Biochemist: The target is a NIPSNAP family protein from Rhodobacterales: MIFDHRTYTCRPGTIKKHLKLYAEHGYAAQSRHLGKPLLYGQVETGDVNSYVHVWVYKDAADRAARRSAMAADPEWQAFLKLSAEAGNLVSQVNQIITPAAFYDMPDVG

The starting binder is a nanobody: EVQLVESGGGLVQAGGSLRLSCVASGIDIGYLRMAWYRQPPGNERDWVATIFLGNIKYADSVKGRFTVSRDNAKNTLYLQMNSLEPEDTATYYCWDSDFDIWGQGTLVTVSS

Here is the predicted structure of the unmutated complex.
């Protein structure tokens, strides 16, 4: 099991409209391919123009396959074009994380 | 399937210029965080530049000499290298953060 922890930074004043754009045009397509994200949220303290989302995969091969299917999805491609044209995003980073040997995913009901 | 293919390397004299291309397939590069790296002979891979949308950062060693650009219609990332020096001799790679994939590399040799 691996996590893909992603942090995106928006130009000041644009994060709410960017997340609205994602909610309307991107989330359904991305979650269809990648599943429900472990976390998706806006940073409230520190760098408040950033948002974080974490995706869970079985392994690197699973991540590659699901991201390739997402990349081929016209609905996802349309969102990426809208996002680029809006010009809200400034930077992105990600980290691939392997859980520690003692870590178990919390049960959620 | 997502693939990156570099081209445009070759032999060039010091002070010369060269333009490298990285053609992507299977993904639209206009939306990705991509980078150029280089590996000098016998050394580790060094970061050269990163692009995300319209935002570009360069390593200090190449600022003012190298320029990154992108052609979304051709799905191609470029590295324009000017005022080349023998120290720029390396295999140049493009890299994509979303898929964590590398191209095969293109060799640039700068003769004194």
């Amino acid at each position: 099991m691996i996590f893909d922890h992603r942090t995106y930074t928006c130009r000041p004043g644009t994060i709410k409209k960017h997340l609205k754009l994602y909610a309307e045009h991107g989330y359904a397509a991305q979650s269809r391919h990648l599943g429900k994200p472990l976390l998706y949220g806006q940073v409230e303290t520190g760098d408040v123009n950033s948002y974080v989302h974490v995706w869970v995969y079985k392994d690197a091969a699973d991540r590659a396959a699901r991201r390739s299917a997402m990349a081929a999805d016209p609905e996802w491609q349309a969102f990426l074009k809208l996002s680029a044209e809006a010009g809200n995003l400034v930077s992105q980073v990600n980290q691939i994380i392997t859980p520690a040997a003692f870590y178990d995913m919390p049960d959620v009901g | 399937e997502v693939q990156l293919v570099e081209s445009g390397g070759g032999l060039v004299q010091a002070g010369g210029s060269l333009r490298l291309s990285c053609v992507a397939s299977g993904i639209d590069i206009g939306y990705l965080r991509m980078a150029w790296y280089r590996q000098p002979p016998g050394n580790e891979r060094d970061w050269v530049a990163t692009i995300f949308l319209g935002n570009i950062k360069y390593a200090d060693s190449v600022k003012g000499r190298f320029t990154v650009s992108r052609d979304n219609a051709k799905n191609t990332l470029y590295l324009q290298m000017n005022s080349l020096e023998p120290e720029d001799t390396a295999t140049y790679y493009c890299w994509d953060s979303d898929f964590d994939i590398w191209g095969q590399g293109t060799l640039v040799t700068v003769s004194s």

Where is the site?

Structural biologist: It spans target strands bearing R6, Y8, V90, S91, Q92 and N94, the loop residue L89, and helices bearing Q30, R63, R67, M70, A71, W76, L80, K81 and A84. Numbering runs sequentially along each chain, with no antibody scheme. All structures and effects here are computed predictions, untested by experiment.

Biochemist: The starting nanobody has no reliable pose, so its contacts are unknown. With R33->Q in CDR1 and D98->E in CDR3, is predicted binding stronger or weaker?

Structural biologist: Stronger, and this mutant becomes the baseline. Binder Q33 hydrogen-bonds to the backbone of target Q92. Binder E98 forms salt bridges with target R6 and R67, plus a backbone hydrogen bond with R63. Dropping a positive charge and lengthening an acid may suit this arginine-rich site, but neither substitution can take sole credit.

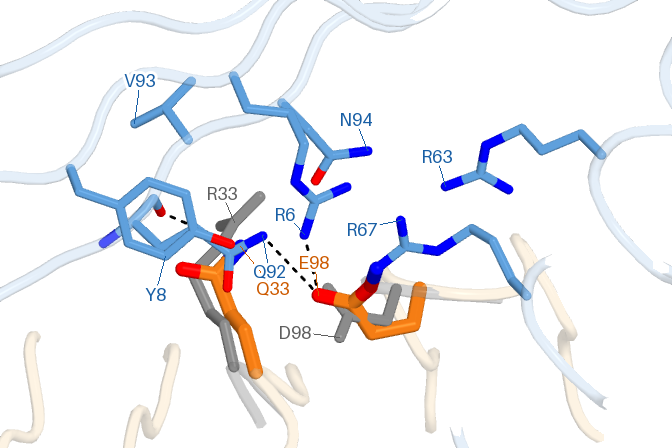
R33->Q and D98->E near target R6, R63, R67 and Q92, with old side chains gray, new ones orange and target residues blue. In every panel, a dashed line is a polar contact in that particular model; the description keeps to bonds found in a majority of the models.

Biochemist: Binder Y31, in CDR1, rests against target L80, K81 and A84. Is Y31->G likely to gain or lose affinity?

Structural biologist: Likely to lose a great deal, and no dependable pose emerges. Glycine removes the ring covering that helix and may make the loop floppier.

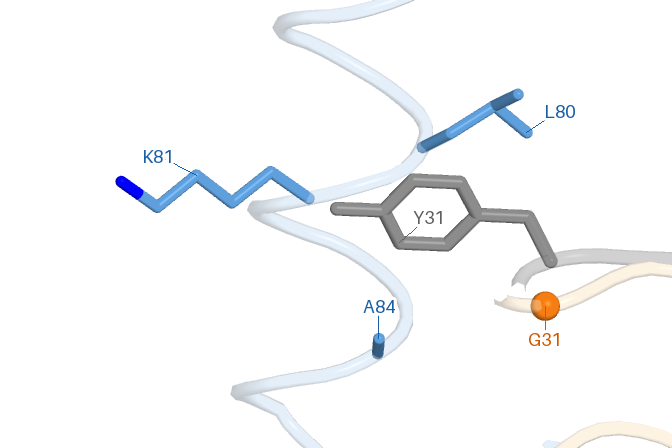
Y31->G laid onto the earlier pose, beside target L80, K81 and A84.

Biochemist: Binder S97, in CDR3, has a backbone hydrogen bond with target N94. Does S97->N tighten or loosen the modelled complex?

Structural biologist: It tightens it greatly and is carried forward. N97 hydrogen-bonds to target N94, plausibly helped by its longer amide side chain. Other changes may contribute: binder G26 and I27 pick up target Q77, and binder L53 meets target A84. Meanwhile, binder F52 leaves target Y8, binder N55 leaves target V90, and binder E98 loses its salt bridge to target R6.

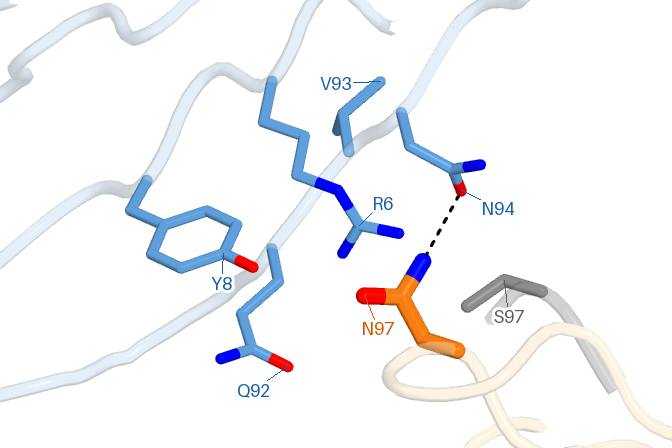
S97->N near target R6, Q92 and N94.

Biochemist: Back to binder Y31, still lying on target L80, K81 and A84. Is predicted binding stronger or weaker with Y31->N?

Structural biologist: Much weaker, with no convincing placement. Like glycine, asparagine lacks a broad aromatic face, which is probably what this largely nonpolar patch favors.

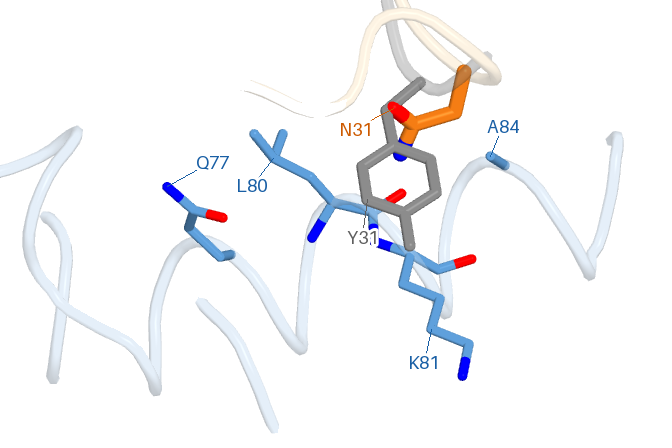
Y31->N laid onto the earlier pose, beside target Q77, L80, K81 and A84.

Biochemist: Binder N97 bonds to target N94. Binder E98 has a salt bridge and backbone hydrogen bond with target R67, hydrogen-bonds to W76, and lies against W76 and L80. Is N97->D with E98->D likely to gain or lose affinity?

Structural biologist: Likely to lose heavily. The pose shifts, with D97 bonding to target Q92 and N94, and D98 to target R6, R63, R67 and Q92. However, binder D100 loses its salt bridge to target R63, and CDR1 lets go of target Q77. The new polar contacts apparently do not repay the rearrangement.

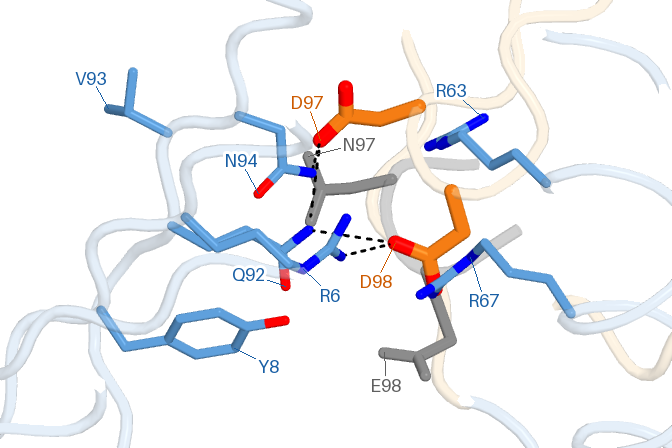
N97->D and E98->D among target R6, R63, R67, Q92 and N94.

Biochemist: Binder L53, in CDR2, touches target A84 and L89. In the model, does L53->I tighten or loosen the complex?

Structural biologist: It loosens it, so leucine stays. Isoleucine keeps target A84 but misses L89, perhaps because branching nearer the backbone fits less well.

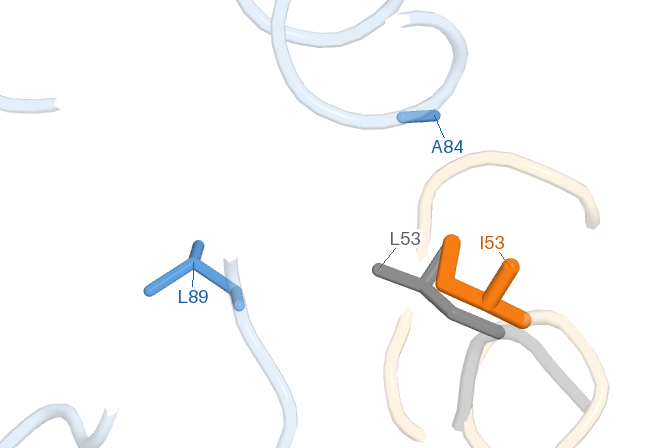
L53->I beside target A84 and L89.

Biochemist: Take binder E98->D alone, replacing the glutamate that engages target R67, W76 and L80. Stronger or weaker predicted binding?

Structural biologist: Far weaker, without a reliable pose. Aspartate keeps the charge but is one methylene shorter, which suggests that reach matters.

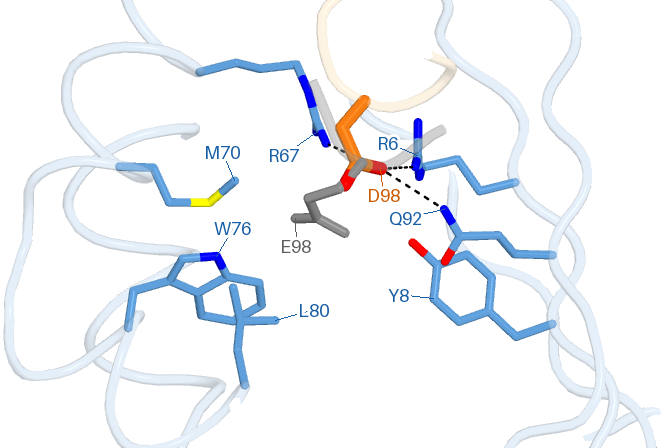
E98->D near target R6, R67, W76 and L80.

Biochemist: Binder Q33 leans on target Q92 and hydrogen-bonds to its backbone. Should we expect Q33->T to gain or lose affinity?

Structural biologist: Expect a large loss. Threonine still bonds to target Q92, but the bond to its backbone is gone, as are CDR1's contacts with target Q77 and binder N97's bond to target N94. Glutamine's length probably lets it reach the strand while the other loops stay seated.

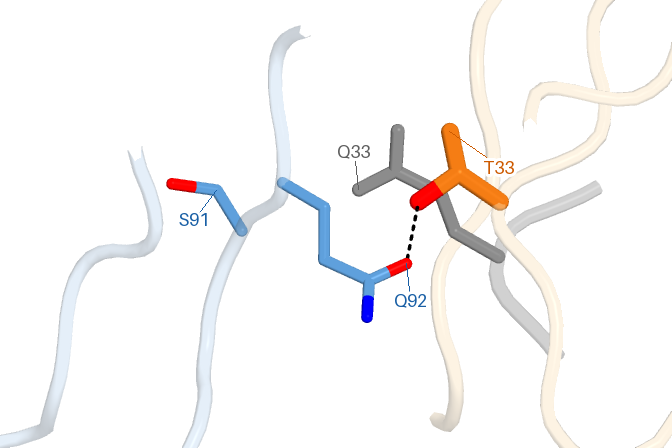
Q33->T beside target S91 and Q92.

Biochemist: Binder E98 pairs with target R67 and lies along W76 and L80. Does E98->M tighten or loosen the computed complex?

Structural biologist: It loosens it sharply. Methionine preserves that packing and the backbone bond with target R67, and binder N97 gains a bond to target R6. But the salt bridge and the hydrogen bond to target W76 disappear, so nonpolar bulk seems a poor substitute for the carboxylate.

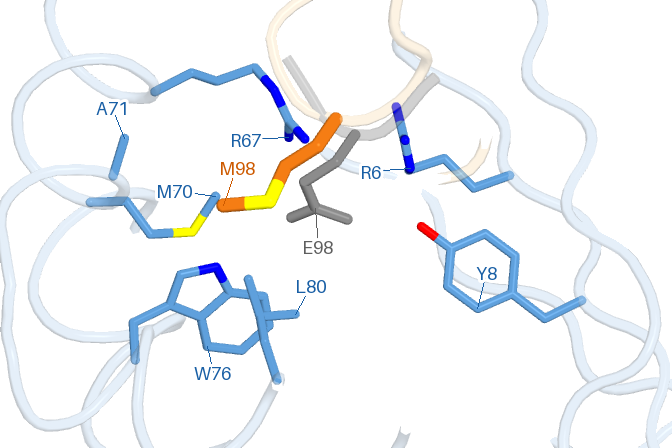
E98->M near target R67, W76 and L80.

Biochemist: Now L53->R together with E98->M, changing the binder's contacts with target A84 and L89, and with R67, W76 and L80. Is modelled binding stronger or weaker?

Structural biologist: Much weaker, and the placement becomes uncertain. Arginine may sit poorly on a nonpolar patch, but E98->M is already costly alone, so arginine's share is unknown.

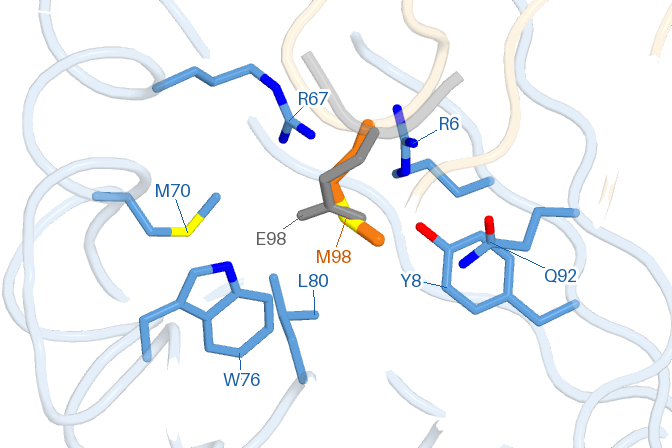
E98->M from the double mutant, near target R67, W76 and L80.

Biochemist: Is binder E98->I, at that same contact with target R67, W76 and L80, likely to gain or lose affinity?

Structural biologist: Likely to lose a lot, with no trustworthy pose. Isoleucine cannot form a salt bridge, and its branched shape may also crowd the site.

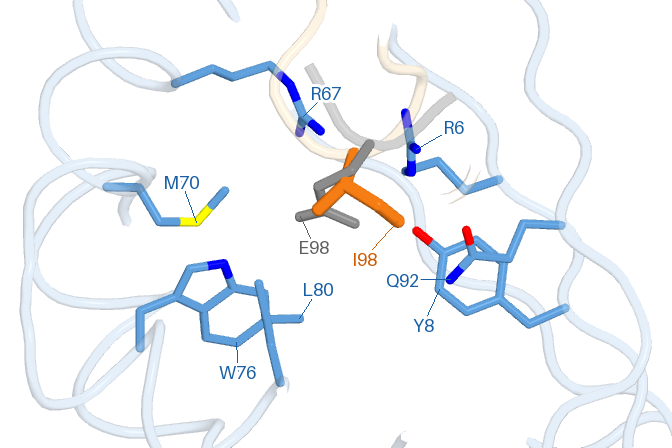
E98->I near target R6, R67, W76 and L80.

Biochemist: In CDR3, binder N97 bonds to target N94, while binder D100 rests on target R63 and forms a salt bridge with it. Do N97->D and D100->P together tighten or loosen the modelled complex?

Structural biologist: They loosen it greatly, leaving no clear pose. Proline removes an acid and constrains the backbone, while aspartate removes the side chain's hydrogen-bond donor. Either could be responsible.

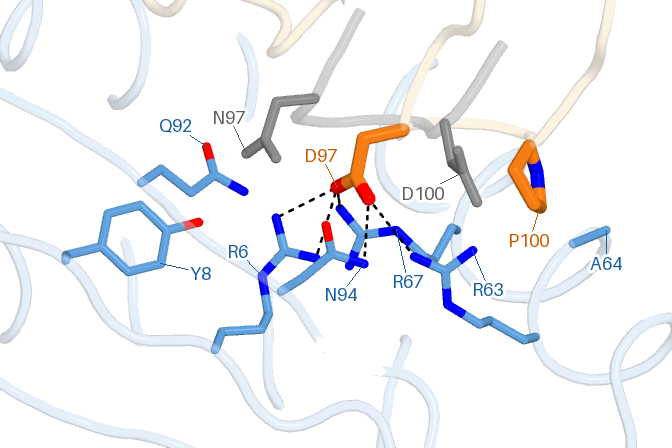
N97->D and D100->P near target R6, R63, R67 and N94.

Biochemist: Q33->N and E98->D shorten the binder residues that meet target Q92 and target R67, W76 and L80, respectively. Stronger or weaker, by prediction?

Structural biologist: Far weaker, with no settled placement. Both functional groups survive, pointing again to length, though E98->D could explain the loss by itself.

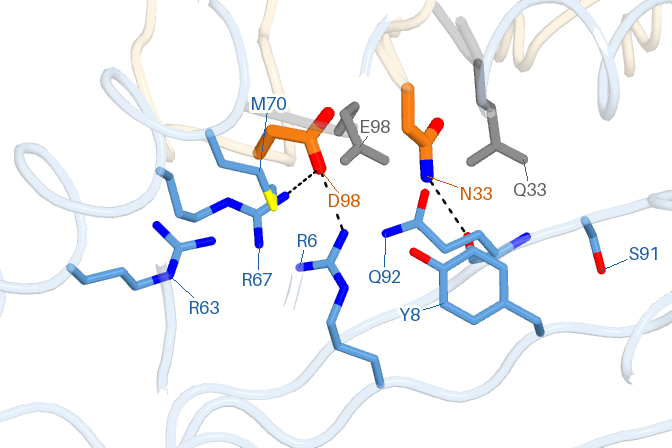
Q33->N and E98->D near target R6, R67, S91 and Q92.

Biochemist: Binder F99, in CDR3, sits against target A71 and L80. Is F99->Y likely to gain or lose affinity?

Structural biologist: Likely to gain, and it joins the baseline. Y99 lies against target M70 and A71 and hydrogen-bonds to W76. Binder E98 gives up its own bond to that tryptophan, and binder G26 and I27 release target Q77. The hydroxyl seems to add a useful polar contact while the ring keeps covering nonpolar surface.

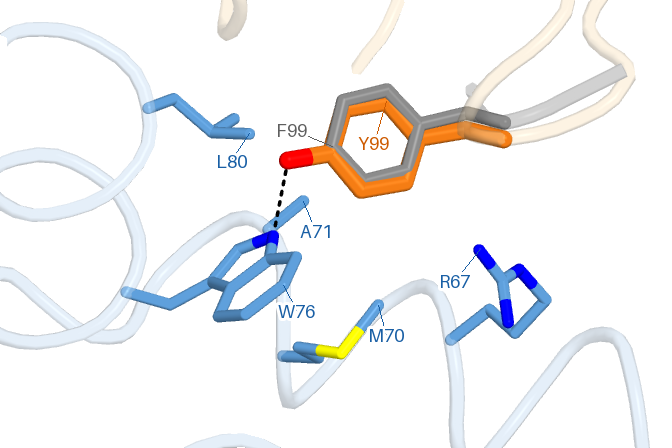
F99->Y among target M70, A71, W76 and L80.

Biochemist: With binder Y99 now on target M70, A71 and W76, does Y99->K tighten or loosen the predicted complex?

Structural biologist: It loosens it severely, and no reliable pose remains. Lysine sacrifices the ring and puts a positive charge near target R67, both plausible penalties.

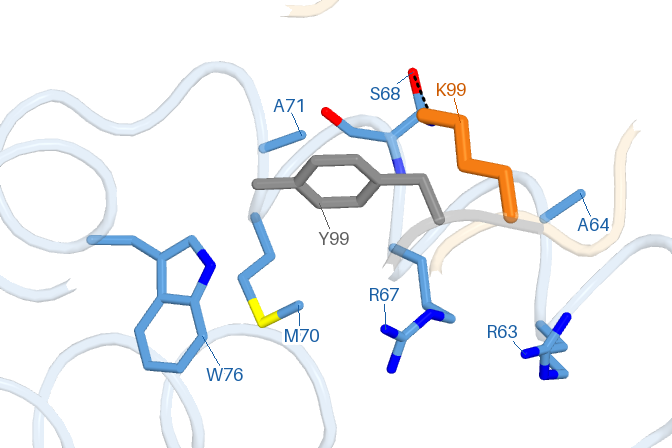
Y99->K near target R67, M70, A71 and W76.

Biochemist: Binder F52, in CDR2, covers target L89, V90, S91 and Q92. Binder N97 now has a backbone bond with target R6 besides its bond to N94. Is predicted binding stronger or weaker with F52->N and N97->D?

Structural biologist: Much weaker, with no convincing pose. Stripping a ring from the strand is a likely cost, but it cannot be separated from the added charge at binder position 97.

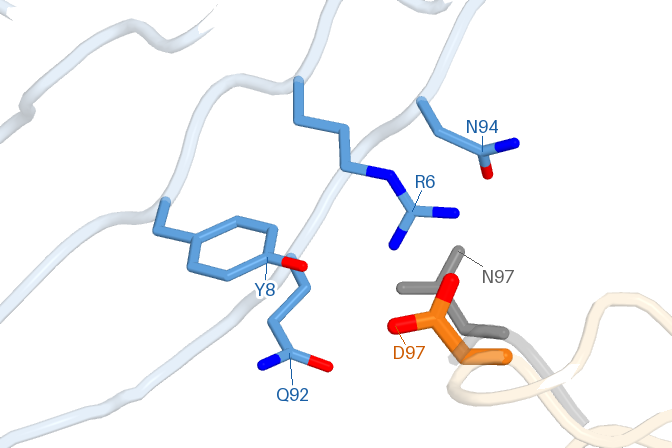
N97->D from the double mutant laid onto the earlier pose, near target R6, Y8, Q92 and N94.

Biochemist: Y99->S keeps a hydroxyl where the binder's tyrosine meets target M70, A71 and W76. Is it expected to gain or lose affinity?

Structural biologist: A steep loss is expected. Serine only grazes target R67 and A71. Nearby bonds reshuffle, with binder N97 gaining links to target R6 and R67 but losing N94. The hydroxyl apparently needs the ring to position it and fill the space.

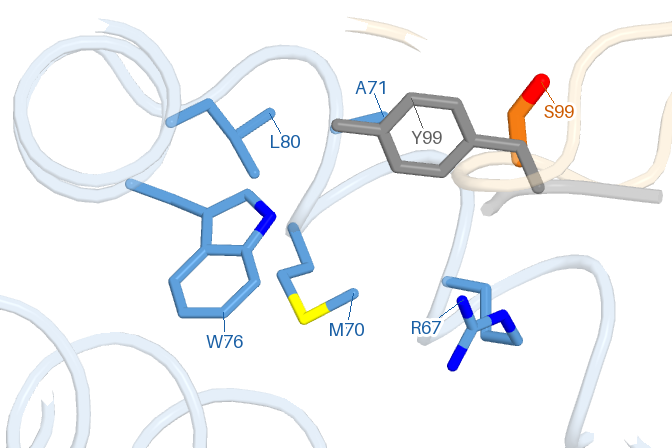
Y99->S near target R67, M70, A71 and W76.

Biochemist: Binder D100 has its salt bridge to target R63. In the model, does D100->Q tighten or loosen the complex?

Structural biologist: It loosens it greatly. Glutamine still touches and hydrogen-bonds to target R63, and binder N97 adds a bond to target Q92. The missing negative charge is therefore the likeliest cause.

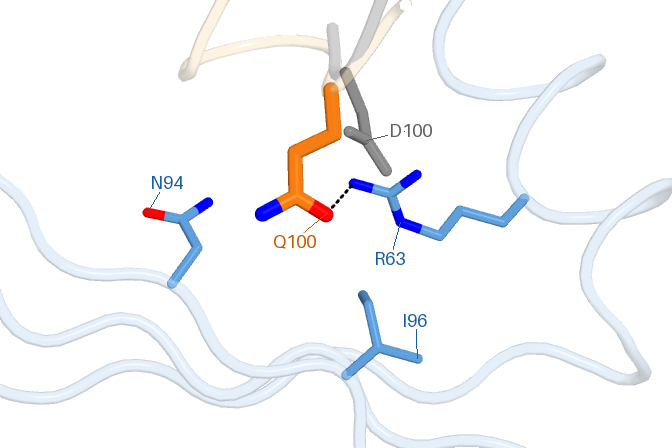
D100->Q beside target R63, N94 and I96.

Biochemist: Binder E98 now has backbone hydrogen bonds with target R6 and R67, plus the R67 salt bridge. Is computed binding stronger or weaker with E98->G?

Structural biologist: Far weaker, without a dependable pose. Glycine removes the charge, and its flexibility may unsettle the backbone bonds too.

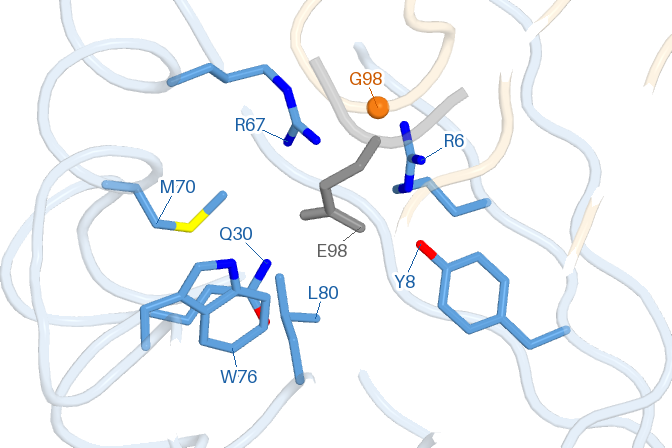
E98->G near target R6, Y8, R67 and W76.

Biochemist: Which design comes out best overall?

Structural biologist: The one carrying R33->Q, S97->N, D98->E and F99->Y: EVQLVESGGGLVQAGGSLRLSCVASGIDIGYLQMAWYRQPPGNERDWVATIFLGNIKYADSVKGRFTVSRDNAKNTLYLQMNSLEPEDTATYYCWDNEYDIWGQGTLVTVSS

It is predicted to bind far better than the starting nanobody, although confidence in its interface is only moderate.

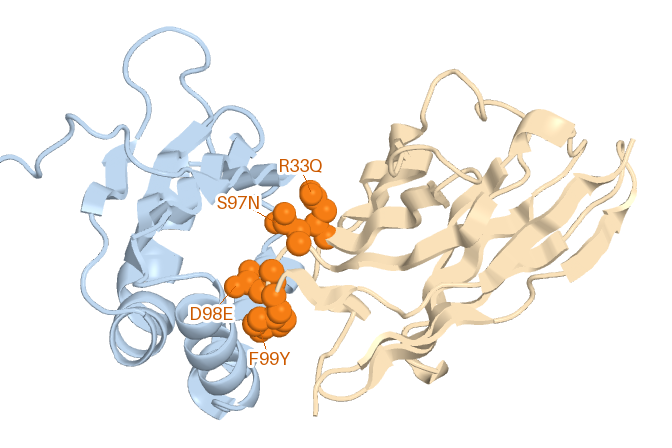
The whole final complex, with the target pale blue, the binder pale orange and the side chains that differ from the start as orange spheres.

Biochemist: So what does this target want from a binder?

Structural biologist: The predictions favor a CDR3 with acids placed against the target's arginines: binder E98, with both charge and reach, at target R67, and binder D100 at target R63. Alongside them, they favor asparagine at binder position 97 for target N94, and tyrosine at 99 for target M70, A71 and W76.

In the other loops, they favor the binder's aromatic Y31 on target L80, K81 and A84, its long amide Q33 at the backbone of target Q92, and its L53 by target A84. Binder F52 covers the strand around target V90, though its contribution is never isolated.

They argue against shortening the binder's Q33 or E98, neutralizing either acid, or trading the interface rings for small or positively charged side chains. Keeping a hydrogen bond is no guarantee when length, charge or packing is lost.